# Binder design against a HicA family toxin

A histidine, with a ring that can both pack and hydrogen-bond, sits on a helix beside an exposed strand edge in the target, a type II toxin-antitoxin system HicA family toxin from Methanomicrobiales. Every structure and every shift in binding described here came from prediction, not experiment.

Target sequence: MKLPVISGRKMVKVLHRKGWTAIRQTGSHVIMQKDDVPDELSIPQHDKLKPGIVHQCIEIAGLTENDF

Starting binder, 93 residues long: QTLKELLGKTETITTPDGKTISISVIEDKDPAKNGKGKMGLIIIFDDDDNDDNIPTIPANDPDTTVEELLKEAVKEGYISEKQAEEFLKIFQQ

Co-folded model of the target and the binder:
């Protein structure tokens, strides 16, 4: 899957549609959690997420092209 | 009813068009402020017309109630008065 170019705010909405919820904010980062997933995802609220963060979200949350 | 009592709680309502609005009680932990931060609400709208905006409503002091922040969300136009009433009932359960 090709990594999308996406903002932090859009990624938060994508993750929310997949059952992730915001549990806290640390500086410019929104921290998201999903029941039964041990990893938290820290999403900076930047206009363009770095590819490493996008890849981490895709891998941990099991995102596909249809989620974007 | 204070944000401290509700920290980490997320409540969701469904609008008549079938979309959802979720409100989470969060703590904004600013690393530059030694991890101490304000509490607040974060509002996530589940719609396809995503402008890249995830509204947050910070508390002015630690004793702020969820009711006060829901009223501010109405003032800002993020939710209706009726929606704020629905959220208030759910958060108070």
């Amino acid at each position: 899957m090709k990594l999308p170019v996406i903002s932090g705010r859009k990624m938060v909405k994508v993750l929310h549609r997949k059952g992730w919820t915001a549990i806290r904010q640390t500086g410019s980062h929104v921290i998201m959690q999903k029941d039964d997933v041990p990893d938290e995802l820290s999403i900076p609220q930047h206009d363009k997420l770095k590819p490493g963060i996008v890849h981490q979200c895709i891998e941990i949350a099991g995102l596909t092209e249809n989620d974007f | 009813q204070t944000l401290k009592e509700l920290l980490g709680k997320t409540e969701t309502i469904t609008t008549p068009d079938g979309k959802t609005i979720s409100i989470s009680v969060i703590e904004d932990k600013d690393p530059a402020k030694n991890g101490k931060g304000k509490m607040g609400l974060i509002i996530i709208f589940d719609d396809d017309d995503n402008d890249d905006n995830i509204p947050t409503i910070p508390a002015n002091d630690p004793d702020t109630t969820v009711e006060e922040l829901l009223k501010e969300a109405v003032k800002e136009g993020y939710i209706s008065e009726k929606q704020a009433e629905e959220f208030l009932k759910i958060f108070q359960q």

At the start, the binder's second strand paired with the target backbone at Gln25, while its third and fourth strands reached the helix carrying target Arg9, Val12, Lys13 and His16. Each variant was made from, and compared with, the current lead, initially this design. Edits always refer to the binder.

## Variant 1

The combination p.Asp46Asn + p.Asp52Tyr + p.Ile54Val scored below the starting design. Binder loop residue Asp52 had hydrogen-bonded to target Ser7 and Arg9, Ile54 on the fourth strand had packed against target Arg9, Val12 and Lys13, and Asp46 had grazed target Arg17. The variant could not be placed reliably, but removing two negative charges near a basic helix may have hurt.

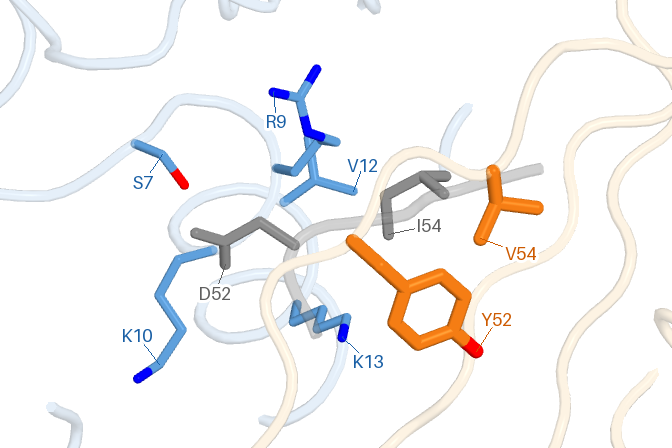
Edits p.Asp52Tyr + p.Ile54Val near target Ser7, Arg9, Val12 and Lys13, with old side chains gray, new ones orange and target residues blue. Throughout, dashed lines are the polar contacts of just the one model drawn; the text goes by what most predictions agree on, which may be fewer bonds.

## Variant 2

Next, p.Pro31Phe + p.Asn50Pro + p.Asp52Ile was computed to be unfavorable. In the binder's loops, Pro31 had rested on target Thr26 and Asn50 had brushed target Lys13. No dependable complex emerged, though losing the polar side chain of Asp52 was again a possible cause.

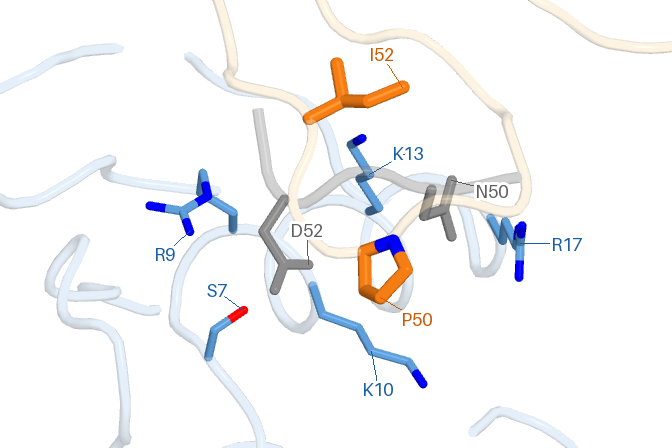
Edits p.Asn50Pro + p.Asp52Ile beside target Ser7, Arg9 and Lys13.

## Variant 3

With p.Pro31Ser + p.Ile54Asp, the design scored below the current lead. Its placement was uncertain. Aspartate might seem suited to a basic helix, but binder Ile54 had lain on target Val12 and against Arg9 and Lys13, whose long hydrocarbon stems can offer a nonpolar surface.

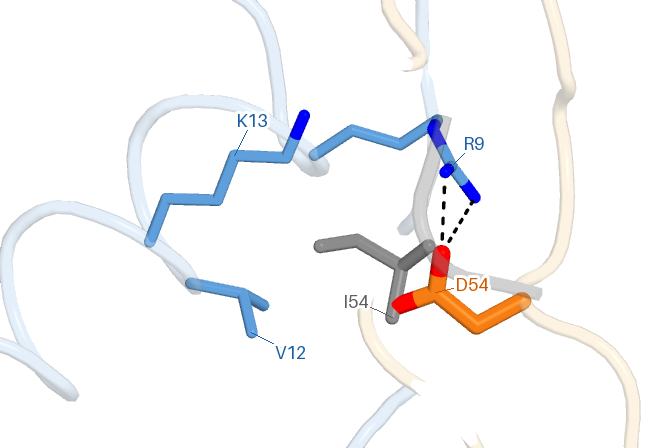
Edit p.Ile54Asp facing target Arg9, Val12 and Lys13.

## Variant 4

The pair p.Lys29Ser + p.Pro58Ile was computed to be favorable and became the current lead. On the binder's second strand, Ser29 kept the backbone bond to target Gln25 and added one to Gly27, plus a hydrogen bond to Thr26. Binder Asp28 also gained a bond to target Gln25. Position 58 made no lasting contact either way, so better strand pairing was the likelier explanation, although neither edit was tried alone.

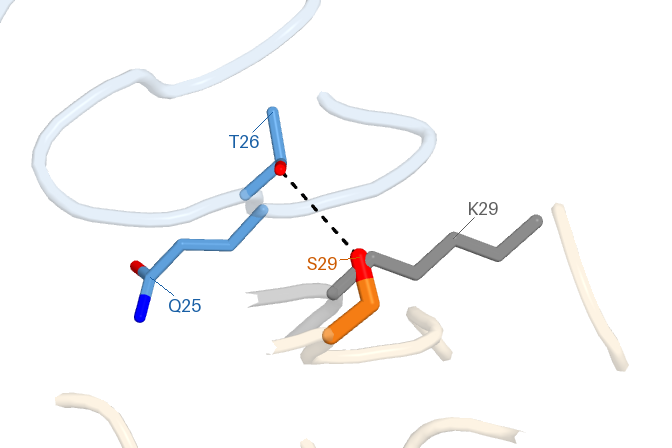
Edit p.Lys29Ser alongside target Gln25 and Thr26.

## Variant 5

The edits p.Ile42Pro + p.Phe45Leu scored far below the current lead. On the binder's third strand, Ile42 had packed against target Ala22 and Val30, while Phe45 had only skimmed target Lys13. The new complex was unresolved, but proline lacks a backbone NH and may have disrupted the strand.

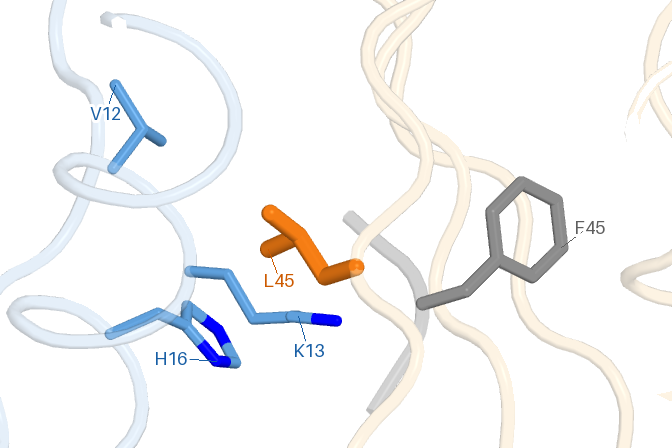
Edit p.Phe45Leu near target Val12, Lys13 and His16.

## Variant 6

Together, p.Thr10Lys + p.Pro31Arg + p.Asp46Ser + p.Asp51Gly were computed to be strongly unfavorable. Binder Thr10, on the first strand, had packed on target Thr21; the three loop residues had made only glancing contacts. No trustworthy arrangement was found. Every edit made the binder more positive, which plausibly suited this basic site poorly.

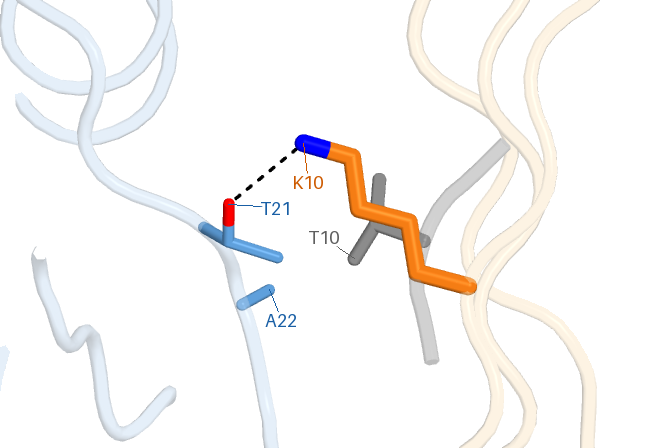
Edit p.Thr10Lys next to target Thr21 and Ala22.

## Variant 7

The variant carrying p.Thr10His + p.Asn53Asp + p.Ile54Glu scored far below the current lead. It too lacked a reliable placement. Binder Asn53 had hardly reached target Arg9 and Lys13, whereas Ile54 had packed against both. As in variant 3, an acid replaced that isoleucine, suggesting that complementary charge could not substitute for nonpolar packing.

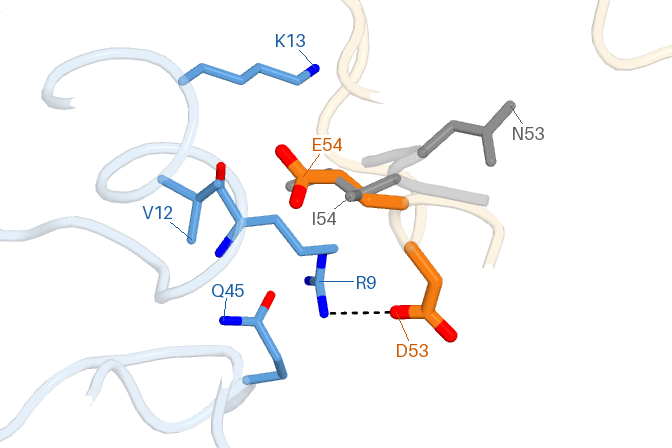
Edits p.Asn53Asp + p.Ile54Glu near target Arg9, Val12 and Lys13.

## Variant 8

Two valine substitutions, p.Ser22Val + p.Ile44Val, were computed to be unfavorable. On the binder's second strand, Val22 still touched target His16 but had no hydroxyl to keep serine's hydrogen bond. On the third, Ile44 had packed on target Val12 and His16, whereas the shorter Val44 packed on Lys13 instead. Either loss could have mattered.

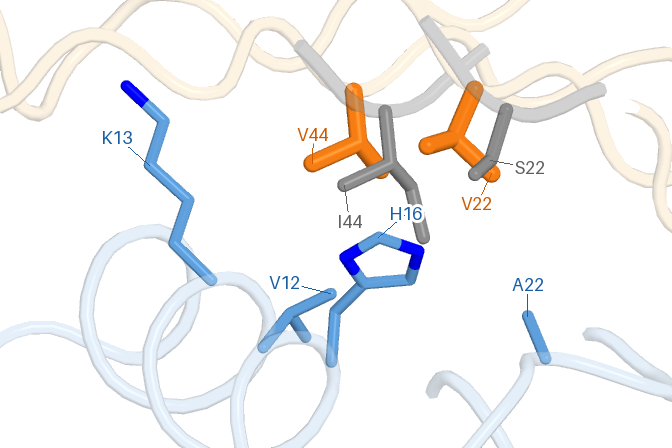
Edits p.Ser22Val + p.Ile44Val around target Val12, Lys13 and His16.

## Variant 9

The pair p.Thr10Gln + p.Ser29Val scored above the current lead and replaced it. Binder Gln10 kept the packing on target Thr21, and its longer side chain reached His16 with a hydrogen bond. Val29, a good strand former, packed on target Arg24 while its backbone bonded to Gln25 and Thr26. Binder Glu27 gained a backbone bond to target Ile23. These gains apparently outweighed lost packing of binder Ser24 on target Ala22 and binder Ile26 on target Arg24.

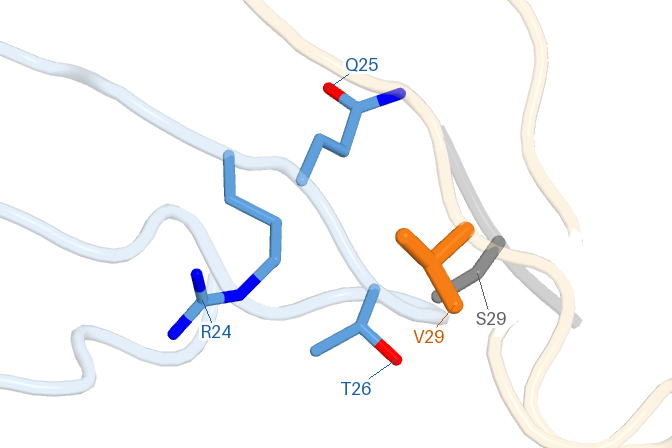
Edit p.Ser29Val beside target Arg24, Gln25 and Thr26.

## Variant 10

The set p.Gln10Ala + p.Ser24Trp + p.Asp28Tyr was computed to be highly unfavorable. On the binder's second strand, Trp24 spread over target Val12, His16, Thr21, Ala22 and Met32, where serine had made little contact. However, Ala10 lost its hold on target His16 and Thr21, and Tyr28 merely packed on target Gln25 instead of hydrogen-bonding. Backbone bonds to target Thr26 and Arg9 also disappeared. The added bulk seemingly did not repay the lost polar contacts.

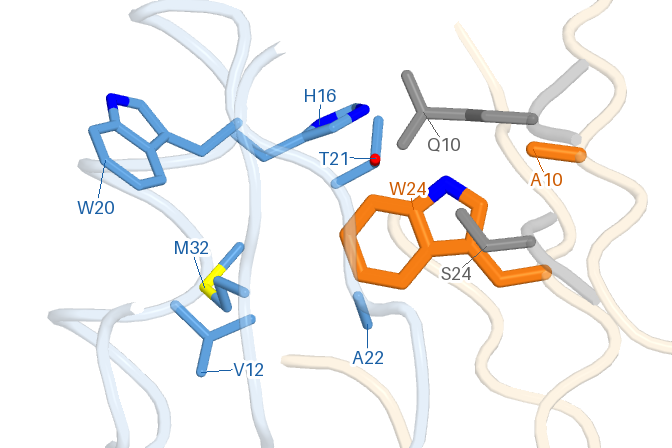
Edits p.Gln10Ala + p.Ser24Trp near target Val12, His16, Thr21, Ala22 and Met32.

## Variant 11

In combination, p.Ile42Tyr + p.Phe45Ile + p.Asp51Gln + p.Ile54Leu scored above the current lead, and all were carried forward. Binder Tyr42 extended the packing on target Ala22 and Val30 to Val12, perhaps covering this nonpolar patch better. Ile45 gained a backbone bond to target Lys13 as Gln51 lost one, and Leu54 kept its packing only on target Arg9. Binder Ile26 shifted from target Ala22 toward Arg24 and Gln25, Asp46 settled against target Arg17, and backbone bonds to target Ile23 and Thr26 lapsed. No single edit could be credited.

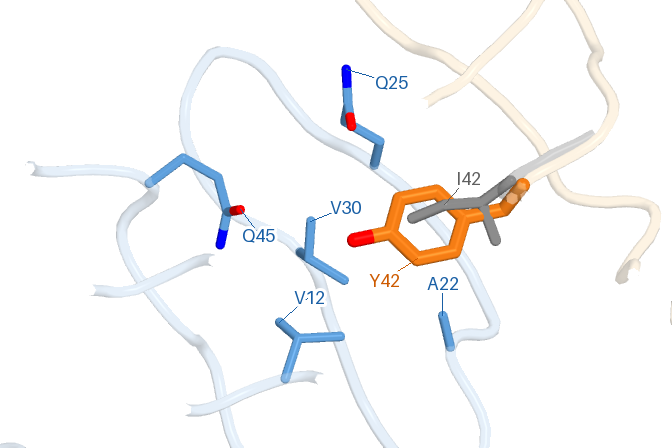
Edit p.Ile42Tyr among target Val12, Ala22 and Val30.

## Variant 12

The trio p.Glu27Asp + p.Gly37Pro + p.Pro55Lys was computed to be favorable and gave the next current lead. On the binder's second strand, Asp27 packed on target Arg24, formed a salt bridge with it, and paired with the backbone of Ile23 as well as Gln25. The shorter acid may have positioned its charge better. Pro37 made no persistent contact, and Lys55 gave up proline's contacts with the target helix. Binder Ser24, Val29 and Leu54 gained contacts with target Ala22, Thr26 and Val12 respectively, while backbone bonds to target Gly27 and Lys13 were lost.

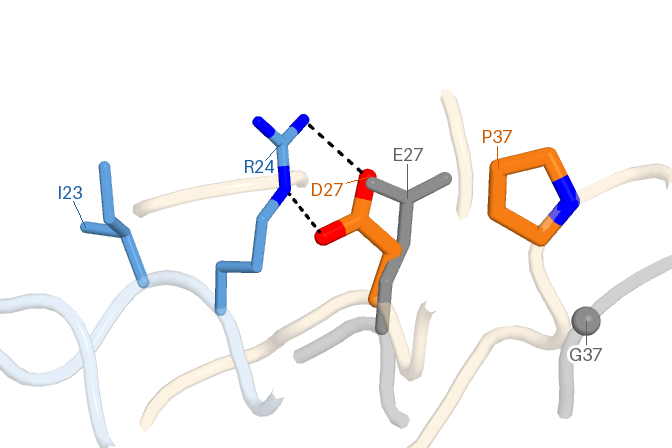
Edits p.Glu27Asp + p.Gly37Pro, with target Ile23 and Arg24.

## Variant 13

With p.Leu7Pro + p.Ile26Leu + p.Asp48Phe + p.Asn53Arg, the design scored far below the current lead. Binder Ile26 had packed on target Ile23 and Asn53 on target Lys13, while Leu7 and Asp48 had been peripheral. Without a credible model of the complex, the cause stayed open, though added positive charge near target Lys13 was a candidate.

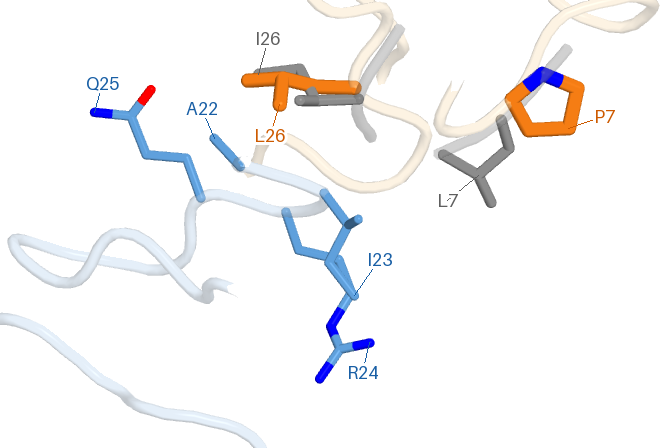
Edits p.Leu7Pro + p.Ile26Leu near target Ala22, Ile23 and Arg24.

## Variant 14

On the fourth strand, p.Leu54Val + p.Thr56Asn was computed to be strongly unfavorable. Binder Asn56 gained a hydrogen bond to target Gln25, which threonine had only grazed. Val54 kept leucine's packing on target Val12 and Lys13 but no longer reached Arg9. Valine may have been too short, consistent with variant 1.

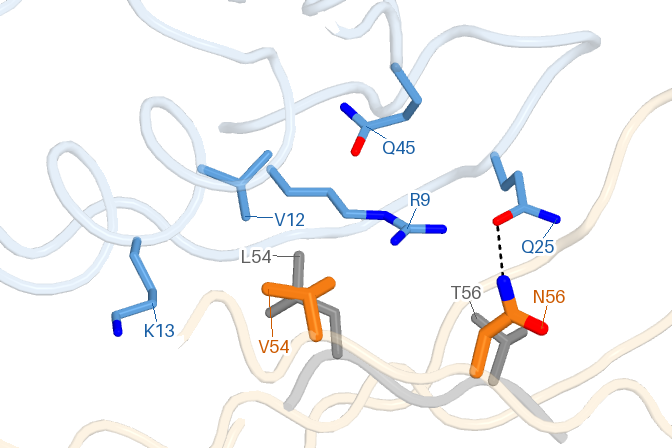
Edits p.Leu54Val + p.Thr56Asn beside target Arg9, Val12, Lys13 and Gln25.

## Variant 15

The pair p.Ile26Phe + p.Asp46Glu scored well below the current lead, by a large margin. Binder Ile26 had packed on target Ile23, and Asp46 had by then formed a salt bridge with target Arg17. The variant's position could not be determined. Both edits kept the general chemistry, so side-chain shape or length may have mattered.

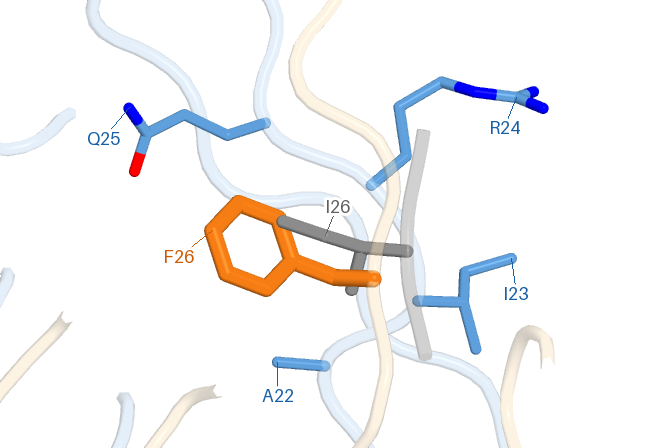
Edit p.Ile26Phe next to target Ile23 and Arg24.

## Variant 16

The combination p.Asp28Glu + p.Tyr42Arg + p.Asp46Trp was computed to be markedly unfavorable, by a wide gap. No reliable complex was predicted. Binder Asp28 had scarcely touched target Gln25, so the likelier causes were a charge placed where Tyr42 had covered target Val12, Ala22 and Val30, and removal of the acid facing target Arg17.

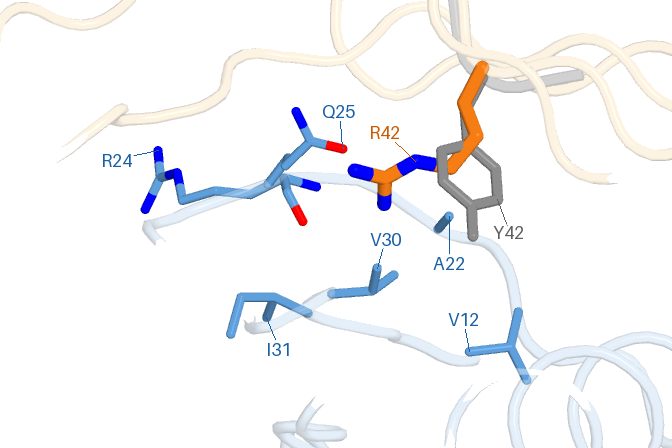
Edit p.Tyr42Arg, laid onto the earlier design's pose, near target Val12, Ala22 and Val30.

## Variant 17

The edits p.Ser24Ala + p.Asp27Ser + p.Val29Lys + p.Thr64Ser scored far below the current lead. Binder Ala24 lost serine's hydrogen bond to the target Ala22 backbone. Ser27 lost the salt bridge with target Arg24 and the backbone bond to Ile23. Lys29 paired with target Gln25 and Gly27 but gave up the contacts with Arg24 and Thr26. Position 64 stayed off the interface. The second strand's looser grip probably explained the drop.

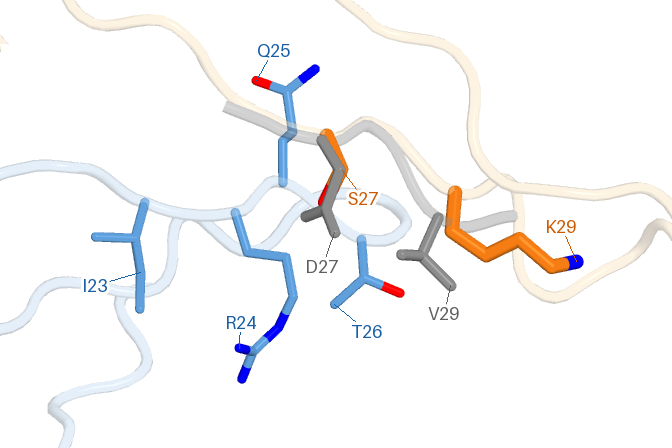
Edits p.Asp27Ser + p.Val29Lys along target Ile23, Arg24, Gln25 and Thr26.

## What the target wants

The best design was variant 12, which combined the edits of variants 4, 9, 11 and 12, with valine superseding serine at position 29. It scored far above the start, and its interface was predicted with confidence.

Final binder: QTLKELLGKQETITTPDGKTISISVIDDVDPAKNGKPKMGLYIIIDDDDNQDNLKTIIANDPDTTVEELLKEAVKEGYISEKQAEEFLKIFQQ

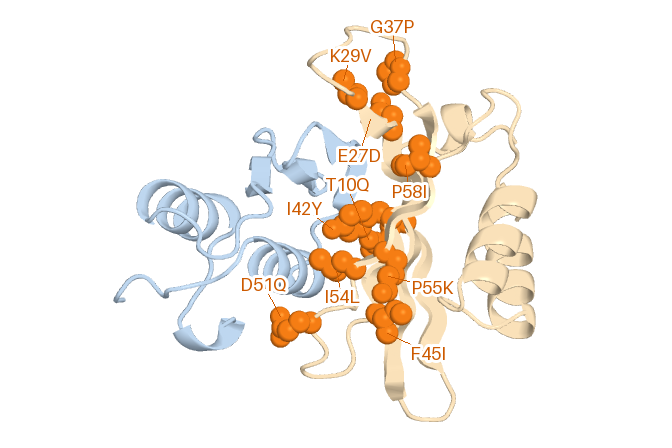
The whole final complex, with the target pale blue, the binder pale orange and side chains that differ from the start as orange spheres.

The predictions favored a binder strand paired with the target backbone from Ile23 to Thr26. Along it, they favored small hydroxyl side chains at 22 and 24 for target His16 and the Ala22 backbone, isoleucine at 26 for target Ile23, and aspartate at 27 with valine at 29 for target Arg24. Nearby, binder Gln10 lay against target Thr21.

They also favored nonpolar cover: binder Tyr42 over target Val12, Ala22 and Val30, Ile44 on target His16, and leucine or isoleucine at 54 against target Arg9, Val12 and Lys13. At the rim, binder Asp46 paired with target Arg17, and Asn53 rested on target Lys13.

Because edits always came in groups, these preferences remained inferences. The predictions argued against acids or valine at binder position 54, proline or arginine at 42, replacing Asp46, and trading hydrogen bonds for bulk.